Q: How does this nanobody start out on its target, phosphatidylethanolamine-binding protein?

Target: MPLTLSSPAFHHNEEIPQKYTCEGTEVSPPLDVSNPPEGTKSFALIVDDPDAPDPKAPKMTWIHWVFYNLPVNVSTIPEKSAAAPAGSLPGLNSWKKIGYGGPCPPIGQHRYFHKLYALDILLPDLKNPGKEKLLDAMKGHILEEATLIGLYQKRKH

Starting nanobody: QVQLQESGGGLVQAGGSLRLSCAASGNTSNIDEMGWYRQAPGKERELVASITRDGSTDYADSVKGRFTISRDNAKNTVYLQMNSLKPEDTAVYYCAADGAVYPEDGLFVAGYKRYWGQGTQVTVSS

Predicted starting complex, target first:
């Protein structure tokens, strides 16, 4: 069975509820992890949006959430996690803050990729890494990855 | 960082009027849209009215014809004039503002950061 990332709040390729976006309370969504491969020592998560600013003319990937060293025994990540779920360490998003930033796309419907990585190591404290620093540290240690895509478009624009 | 301060809430009798104000302070140069949301006990927060920097407005159906949103760009302040108030309008009213966020090179709006006020109570008695 492959590593799977899912959410009780939205299905893959479906709309993220407003609650988890800038138009709602902007708390992190709940996530479920299943079927970690043998040898998994930790998980990392990177949530990003490749459709910024406009999916018809994308120019960059906007980073919404980064955390790592999630314990292997965790199968449920509750909504409204702090900067990072309990037991894990946070990284920087594109707002230059640790923690979750909700969808707030300026133009059109964007895709929000929740990418989960099963790692064969526990990483040292990287001191609030961005996406690229975390990817560099994970190089050679990724056993499997899983992707959950949510969609969002602001209601009035 | 942007801070929003609401004022003007209170207790009013049905059929009465109330005017809410929300002043934005801090780094306000990137604020595009401002608006009002409300949350009654046991209900989800809902849009009441919003207004863009150039004056375009949007209203919830339940308040059209009774509420008017306006904006003073020089003061970074948004107003909600609430007329013909009903008990159903009882809620905490929150000011919201969307600040444009630019990438490091500053060439385009990459996203928004939504800011919220603390909320002001409006209670309409029958």
């Amino acid at each position: 069975m492959p590593l799977t990332l899912s959410s009780p709040a939205f299905h893959h390729n479906e709309e993220i509820p407003q609650k988890y976006t800038c138009e709602g309370t902007e708390v992190s969504p709940p996530l479920d992890v299943s079927n970690p491969p043998e040898g998994t020592k930790s998980f990392a998560l990177i949530v990003d949006d490749p459709d910024a600013p406009d999916p018809k003319a994308p120019k960059m990937t906007w980073i919404h959430w980064v955390f790592y060293n999630l314990p292997v025994n965790v199968s449920t990540i509750p909504e409204k996690s702090a900067a990072a779920p309990a037991g894990s360490l946070p990284g920087l998003n594109s707002w230059k803050k640790i923690g979750y930033g909700g969808p707030c796309p300026p133009i059109g419907q964007h895709r929000y990729f929740h990418k989960l990585y099963a790692l064969d190591i526990l990483l040292p404290d990287l001191k609030n890494p961005g996406k690229e620093k975390l990817l560099d540290a994970m190089k050679g240690h990724i056993l499997e990855e899983a992707t959950l895509i949510g969609l969002y478009q602001k209601r009035k624009h | 960082q942007v801070q929003l301060q609401e004022s003007g809430g209170g207790l009013v009798q049905a059929g009465g009027s109330l005017r809410l104000s929300c002043a934005a302070s801090g780094n306000t140069s990137n604020i595009d849209e401002m608006g009002w949301y409300r949350q009654a006990p046991g209900k989800e927060r809902e849009l009441v009215a919003s207004i863009t920097r150039d004056g375009s407005t949007d209203y919830a159906d339940s308040v059209k014809g009774r509420f008017t949103i306006s904006r003073d760009n020089a003061k970074n302040t948004v107003y909600l004039q609430m007329n013909s108030l009903k008990p159903e309008d009882t809620a905490v009213y929150y000011c919201a503002a969307d600040g444009a966020v630019y990438p490091e090179d500053g060439l385009f709006v990459a996203g928004y950061k939504r800011y919220w006020g603390q909320g002001t109570q409006v209670t309409v008695s029958s």

A: Mostly through CDR3. With each chain numbered sequentially, the binder's V101, P103, F108 and A110 cover a patch formed by the target's P53, K59, M60, W62 and W95. The binder's Y112 pairs backbones with target C104, and its D98 forms a salt bridge with target K154. All structures and binding effects here come from computation rather than measurement. Each candidate is compared with the template, the best design so far.

Q: Would one expect the CDR3 swap R114D to bind less well than the template?

A: Yes, far weaker binding is expected. R114 packs against the target's C22, close to the like-charged K154. An aspartate might seem a better neighbor for that lysine, but the candidate has no reliable pose. The arginine's reach may matter more than the repulsion.

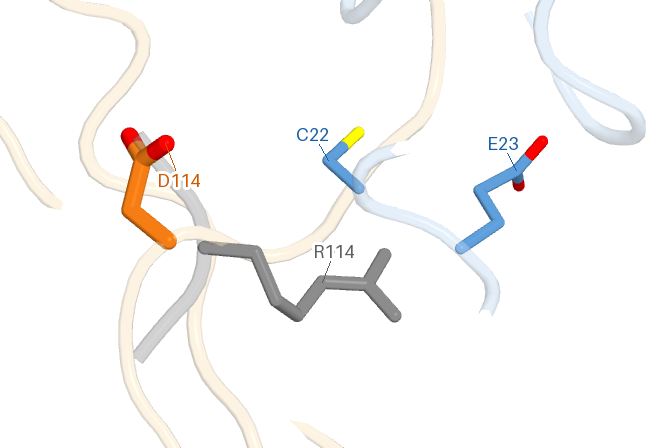
R114D laid onto the template's pose near target C22 and E23, with the old side chain gray, the new one orange and target residues blue. Here and below, any dashes link polar atoms that lie close in one sampled model; the discussion ignores those that don't recur across predictions.

Q: Is K113Y, one position earlier, tolerated without loss of affinity?

A: No, predicted affinity falls sharply. K113 only grazes the target's E26 and W95, yet with tyrosine no convincing complex emerges. Such faint contacts don't explain the loss.

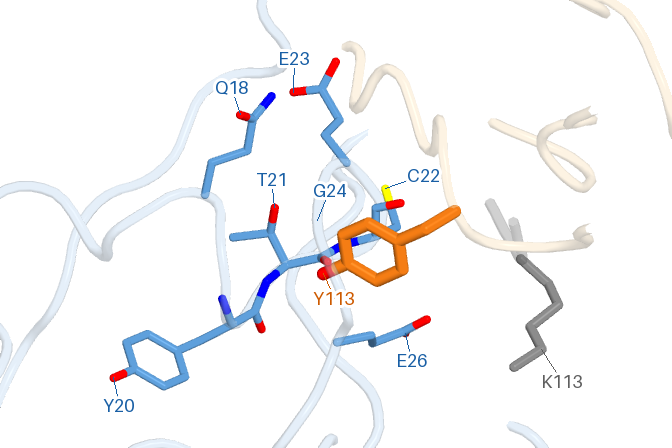
K113Y laid onto the template's pose, with target C22, E23 and E26.

Q: Briefly: G111D in CDR3, and binding?

A: A large predicted improvement, making this the template. Glycine hardly reaches the target's C104 and P106, whereas aspartate packs against its W62 and W95, though near the like-charged D49. The binder's framework also gains hydrogen bonds, Y37 to target E23 and R45 to target Q18. Occupying empty space beside the tryptophans plausibly outweighs the charge mismatch.

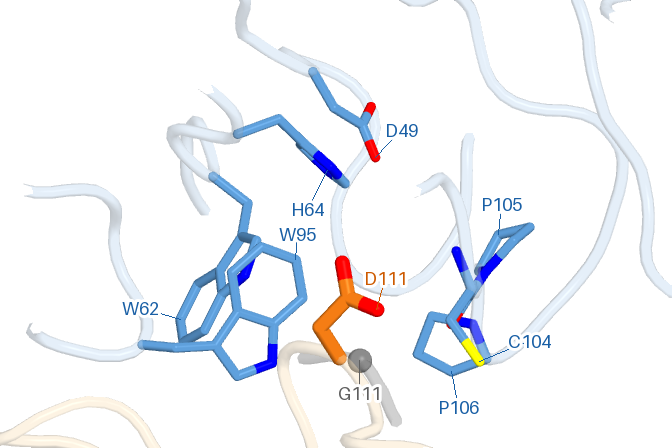
G111D among the target's D49, W62 and W95.

Q: Is D58L/Y59T/D111L, spanning CDR2 and CDR3, going to bind worse?

A: No, about equally in the prediction, and the template stays. L58 still rests on the target's H157 but lacks the aspartate's hydrogen bond to its backbone, and T59 gives up a marginal contact there. L111 keeps the tryptophan packing without a charge beside target D49. Hydrogen bonds to the target's Q18, W95 and C22 also disappear, so gains and losses may cancel.

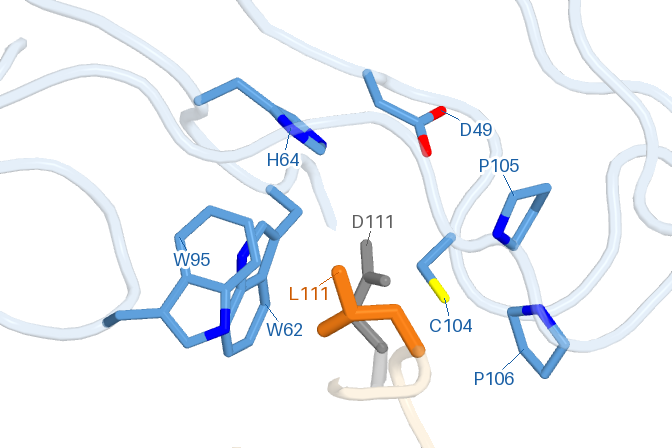
D111L beside the target's D49, W62 and W95.

Q: Does R114A compromise recognition of the target?

A: Yes, severely, according to the prediction. In this template R114 both packs on the target's C22 and hydrogen-bonds to its backbone. Alanine is too short to replace it, and no dependable pose remains. Since neutral and acidic replacements both fare badly, the likely cause is losing the arginine itself.

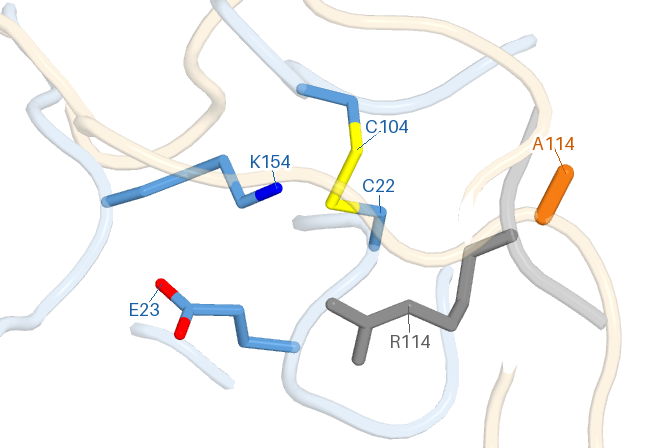
R114A laid onto the template's pose near target C22, E23 and K154.

Q: If D32Y/V109P/D111Y went into the binder, would the complex be more or less stable?

A: More stable, as modelled, and all three swaps carry forward. Y111 hydrogen-bonds to the target's D49, H64 and Y112, and packs against its A52, W62, H64, W95, C104, P105 and P106. That suggests an aromatic pocket with a polar end, well suited to a ring tipped with a hydroxyl. Position 32 in CDR1 has no steady contact before or after, and P109 in CDR3 just brushes target P53. R114 loses its hydrogen bond but stays against target C22. This candidate alone cannot divide the credit among the swaps.

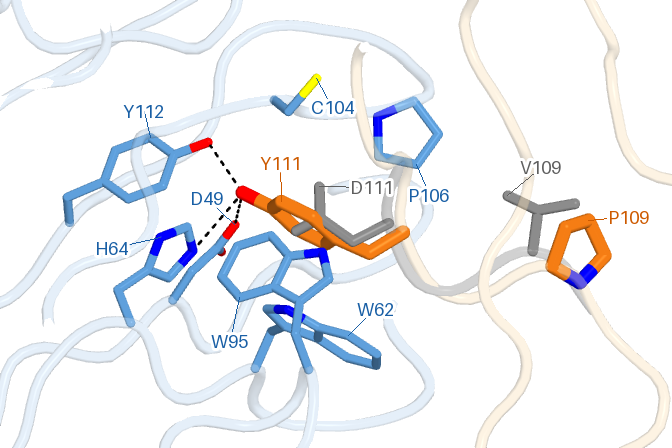
D111Y and V109P, with the target's D49, W62, H64, W95 and Y112.

Q: Would one expect Y111E to bind less well than the template?

A: Yes, much weaker binding is predicted. Glutamate touches the target's W62, W95 and C104 and bonds to the C104 backbone, but loses the tyrosine's hydrogen bonds and much of its packing. It also brings negative charge near target D49. Aspartate improved on glycine despite that, so charge alone is probably not the explanation.

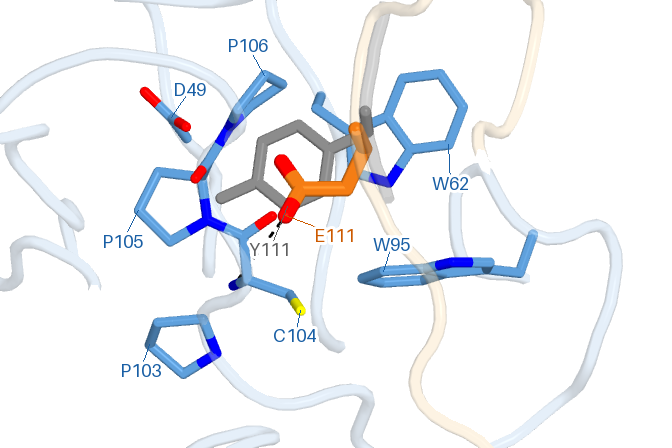
Y111E near the target's D49, W62, W95 and C104.

Q: Can the binder take Y112T in CDR3 without losing affinity?

A: Yes, predicted affinity even improves, and this becomes the template. The tyrosine packs on the target's C104 and P106. Threonine gives up P106, but keeps the C104 packing and a backbone hydrogen bond to target W95, and adds a hydrogen bond to the C104 backbone. A small polar side chain seems to suit this exposed stretch of main chain. The binder's Y32 also gains a hydrogen bond to target K154.

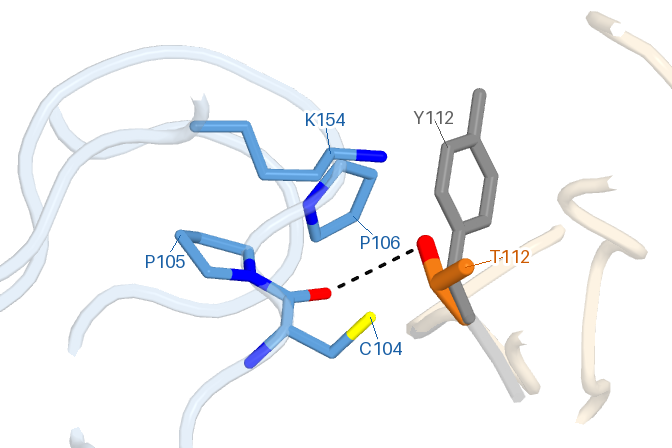
Y112T beside the target's C104, P105 and P106.

Q: In short, what does F108D/Y111L/K113M, all in CDR3, do to binding?

A: It greatly impairs predicted binding, leaving no trustworthy pose. F108 packs on the target's K59 and M60, a greasy contact that aspartate is poorly suited to. Leucine cannot make Y111's hydrogen bonds in the pocket, and methionine replaces a lysine that only skims target W95. Any of these could contribute.

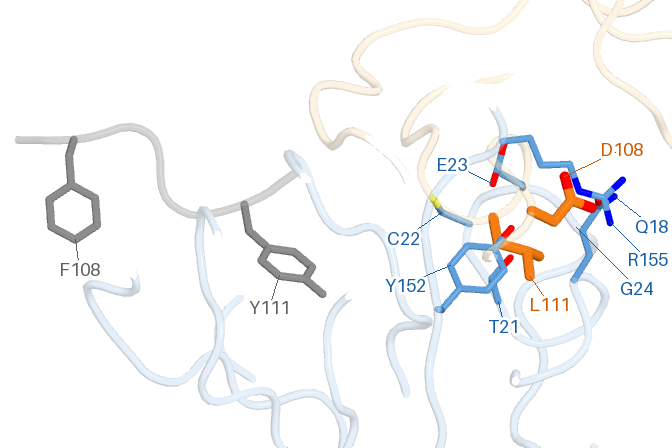
Y111L and F108D laid onto the template's pose, with target Q18, C22, E23 and R155.

Q: Is the CDR3 combination V101I/Y111E/K113P going to bind worse?

A: Yes, far worse by prediction, with no settled pose. Isoleucine adds bulk where V101 meets the target's W62 and W95, and proline restricts the backbone at 113. Y111E is already very costly alone, so little can be learned about the other two.

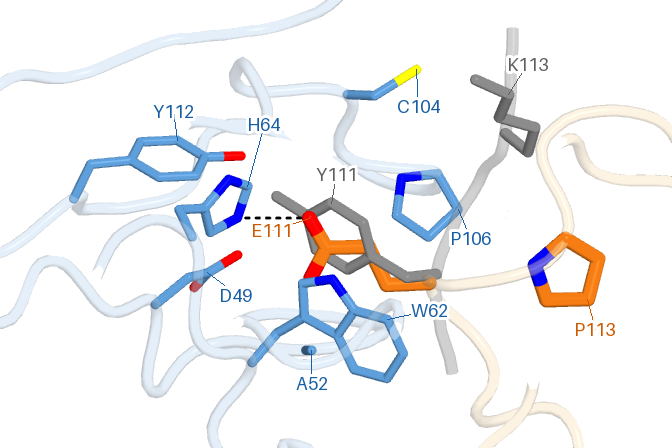
Y111E and K113P, with the target's D49, W62, H64 and Y112.

Q: Does restoring valine with P109V compromise recognition?

A: Yes, predicted recognition suffers. Either residue makes only glancing contact with the target's P53, so the differences lie elsewhere. The binder's F108 and T112 gain contacts, but its Y32 and D98 lose their links to target K154, and its Y37 lets go of target E23. Proline may help by holding CDR3 in a favorable shape.

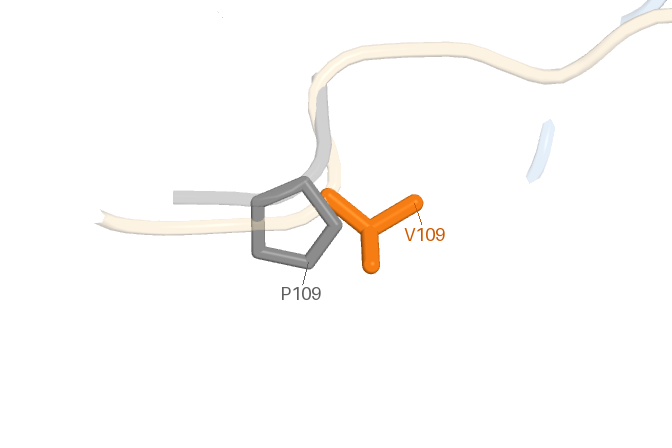
P109V, with no target residue close enough to be drawn.

Q: With E33D in CDR1, would the complex be more or less stable?

A: About equally stable in the model, so the template is kept. E33 forms a salt bridge with the target's K156, while the shorter aspartate makes no lasting contact. That bridge apparently adds little, as is common for ion pairs exposed to water.

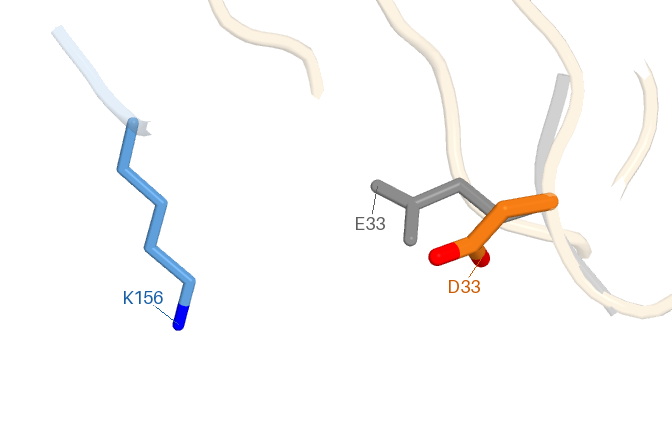
E33D near the target's K156.

Q: Would one expect V101N/Y111K/R114K to bind less well than the template?

A: Yes, far weaker binding is expected, and no credible pose is found. Asparagine puts a polar group against the target's W62 and W95, and lysine replaces the pocket-filling ring at 111. At 114, lysine keeps the charge but not the shape of the arginine lying against target C22. These effects cannot be separated.

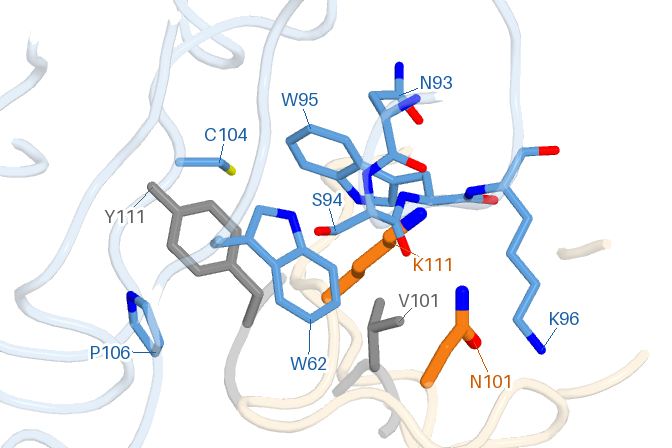
Y111K and V101N laid onto the template's pose, with target W62, W95 and C104.

Q: Is Y111F tolerated without loss of affinity?

A: No, computed affinity drops. Phenylalanine retains the ring's packing, but without a hydroxyl it cannot hydrogen-bond to the target's D49, H64 and Y112. The binder's E33 also loses its salt bridge, but that looks dispensable, so the hydroxyl is the likelier reason.

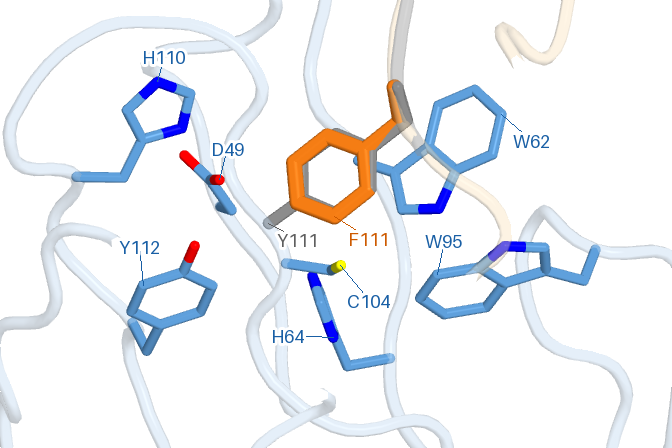
Y111F among the target's D49, W62, H64, W95 and Y112.

Q: Briefly: P109V/A110G/T112Y in CDR3, and binding?

A: Heavily impaired, in the prediction. V109 still only brushes the target's P53. Glycine removes the methyl with which A110 packs on target M60 and W62, and tyrosine at 112 regains target P106 but loses the bond to the C104 backbone. The binder's Y32 and E33 lose their polar links too. Two of these swaps undo earlier gains, so the share of A110G is unknown.

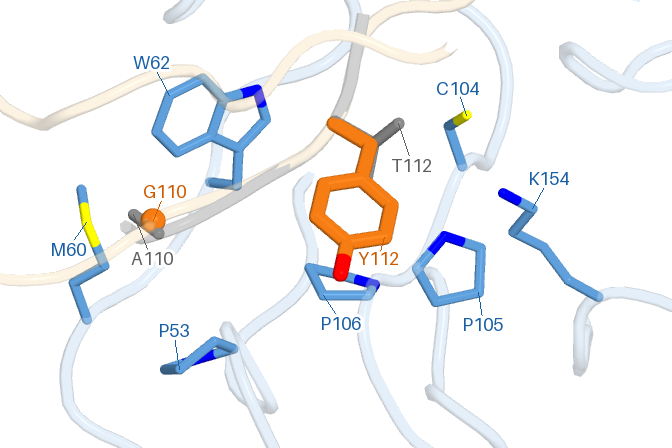
T112Y and A110G, with the target's M60, W62, C104 and P106.

Q: Is Y111G going to bind the target worse?

A: Yes, it is predicted to bind worse. Glycine scarcely touches the target's W62, leaving the pocket empty and the tyrosine's hydrogen bonds unmade. The binder's framework W116 also loses its bond to the backbone of target C22. The drop is smaller than with glutamate, hinting that an ill-fitting occupant can cost more than a vacancy.

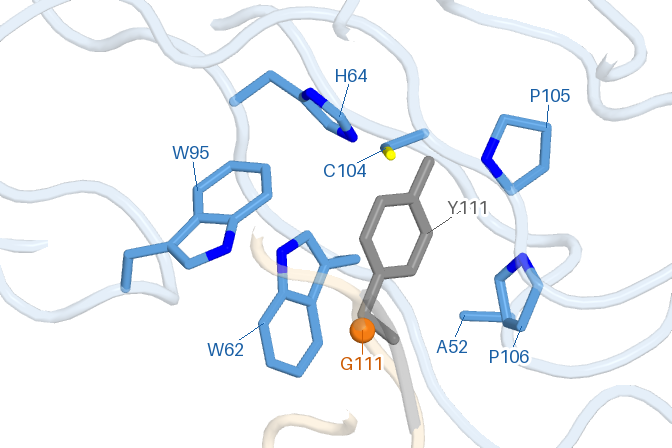
Y111G among the target's W62, H64, W95 and C104.

Q: Does Y111R compromise recognition?

A: Yes, predicted recognition is badly compromised. Arginine could in principle pair with the target's D49, but it only packs on target W62, W95 and C104. The binder's T112 loses both hydrogen bonds, and its W116 loses the one to target C22. The long charged side chain seems to unsettle its neighbors without reaching the pocket's polar partners.

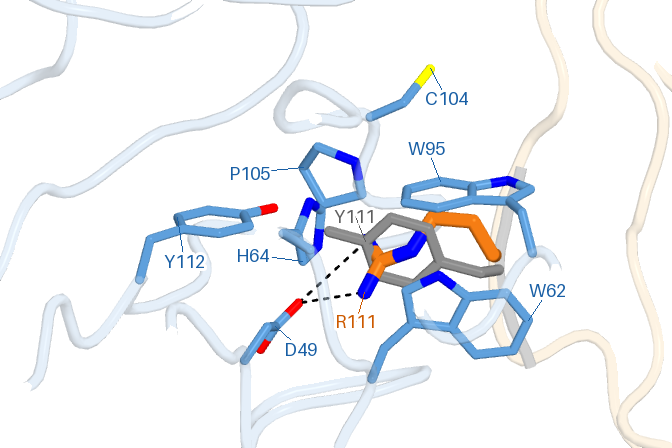
Y111R near the target's D49, W62, W95 and C104.

Q: If Y59I went into CDR2, would the complex be more or less stable?

A: About equally stable, as computed, and the template stays. Both side chains merely graze the target's H157, so this position probably contributes little.

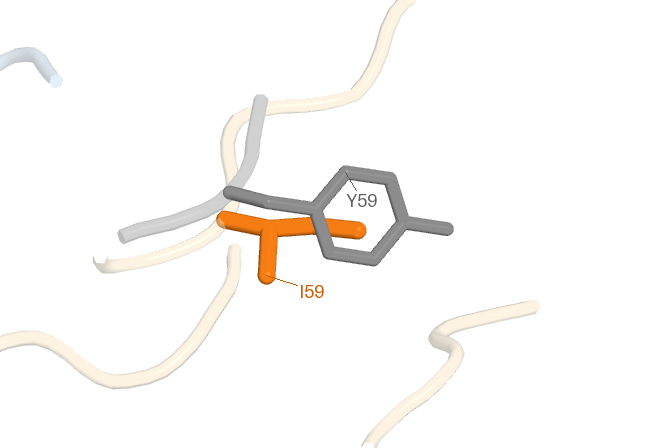
Y59I, with no target residue close enough to be drawn.

Q: Which design comes out best overall?

A: The one carrying D32Y/V109P/G111Y/Y112T. It has a confidently modelled interface and is predicted to bind far better than the start.

Final nanobody: QVQLQESGGGLVQAGGSLRLSCAASGNTSNIYEMGWYRQAPGKERELVASITRDGSTDYADSVKGRFTISRDNAKNTVYLQMNSLKPEDTAVYYCAADGAVYPEDGLFPAYTKRYWGQGTQVTVSS

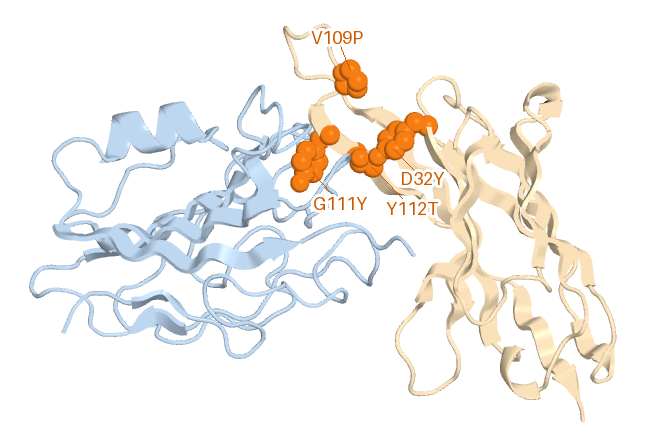
The whole final complex, with the target pale blue, the binder pale orange and side chains that differ from the start as orange spheres.

Q: What does this target want from a binder?

A: The predictions favor a tyrosine at binder position 111, its ring against the target's W62 and W95 and its hydroxyl bonded to the target's D49, H64 and Y112. They favor proline at 109, probably for loop shape, a small hydrogen-bonding threonine at 112 beside target C104, and arginine at 114 against target C22. The binder's V101, F108 and A110 supply nonpolar packing around the target's M60, W62 and W95, though none is varied alone. At the edges, positions 33 and 59 accept the swaps tried.

The predictions argue against long charged side chains at 111, stripping that position of its hydroxyl or ring, and trading R114 for a short residue. They also advise caution with the binder's K113, where tyrosine is very costly despite how little the lysine touches.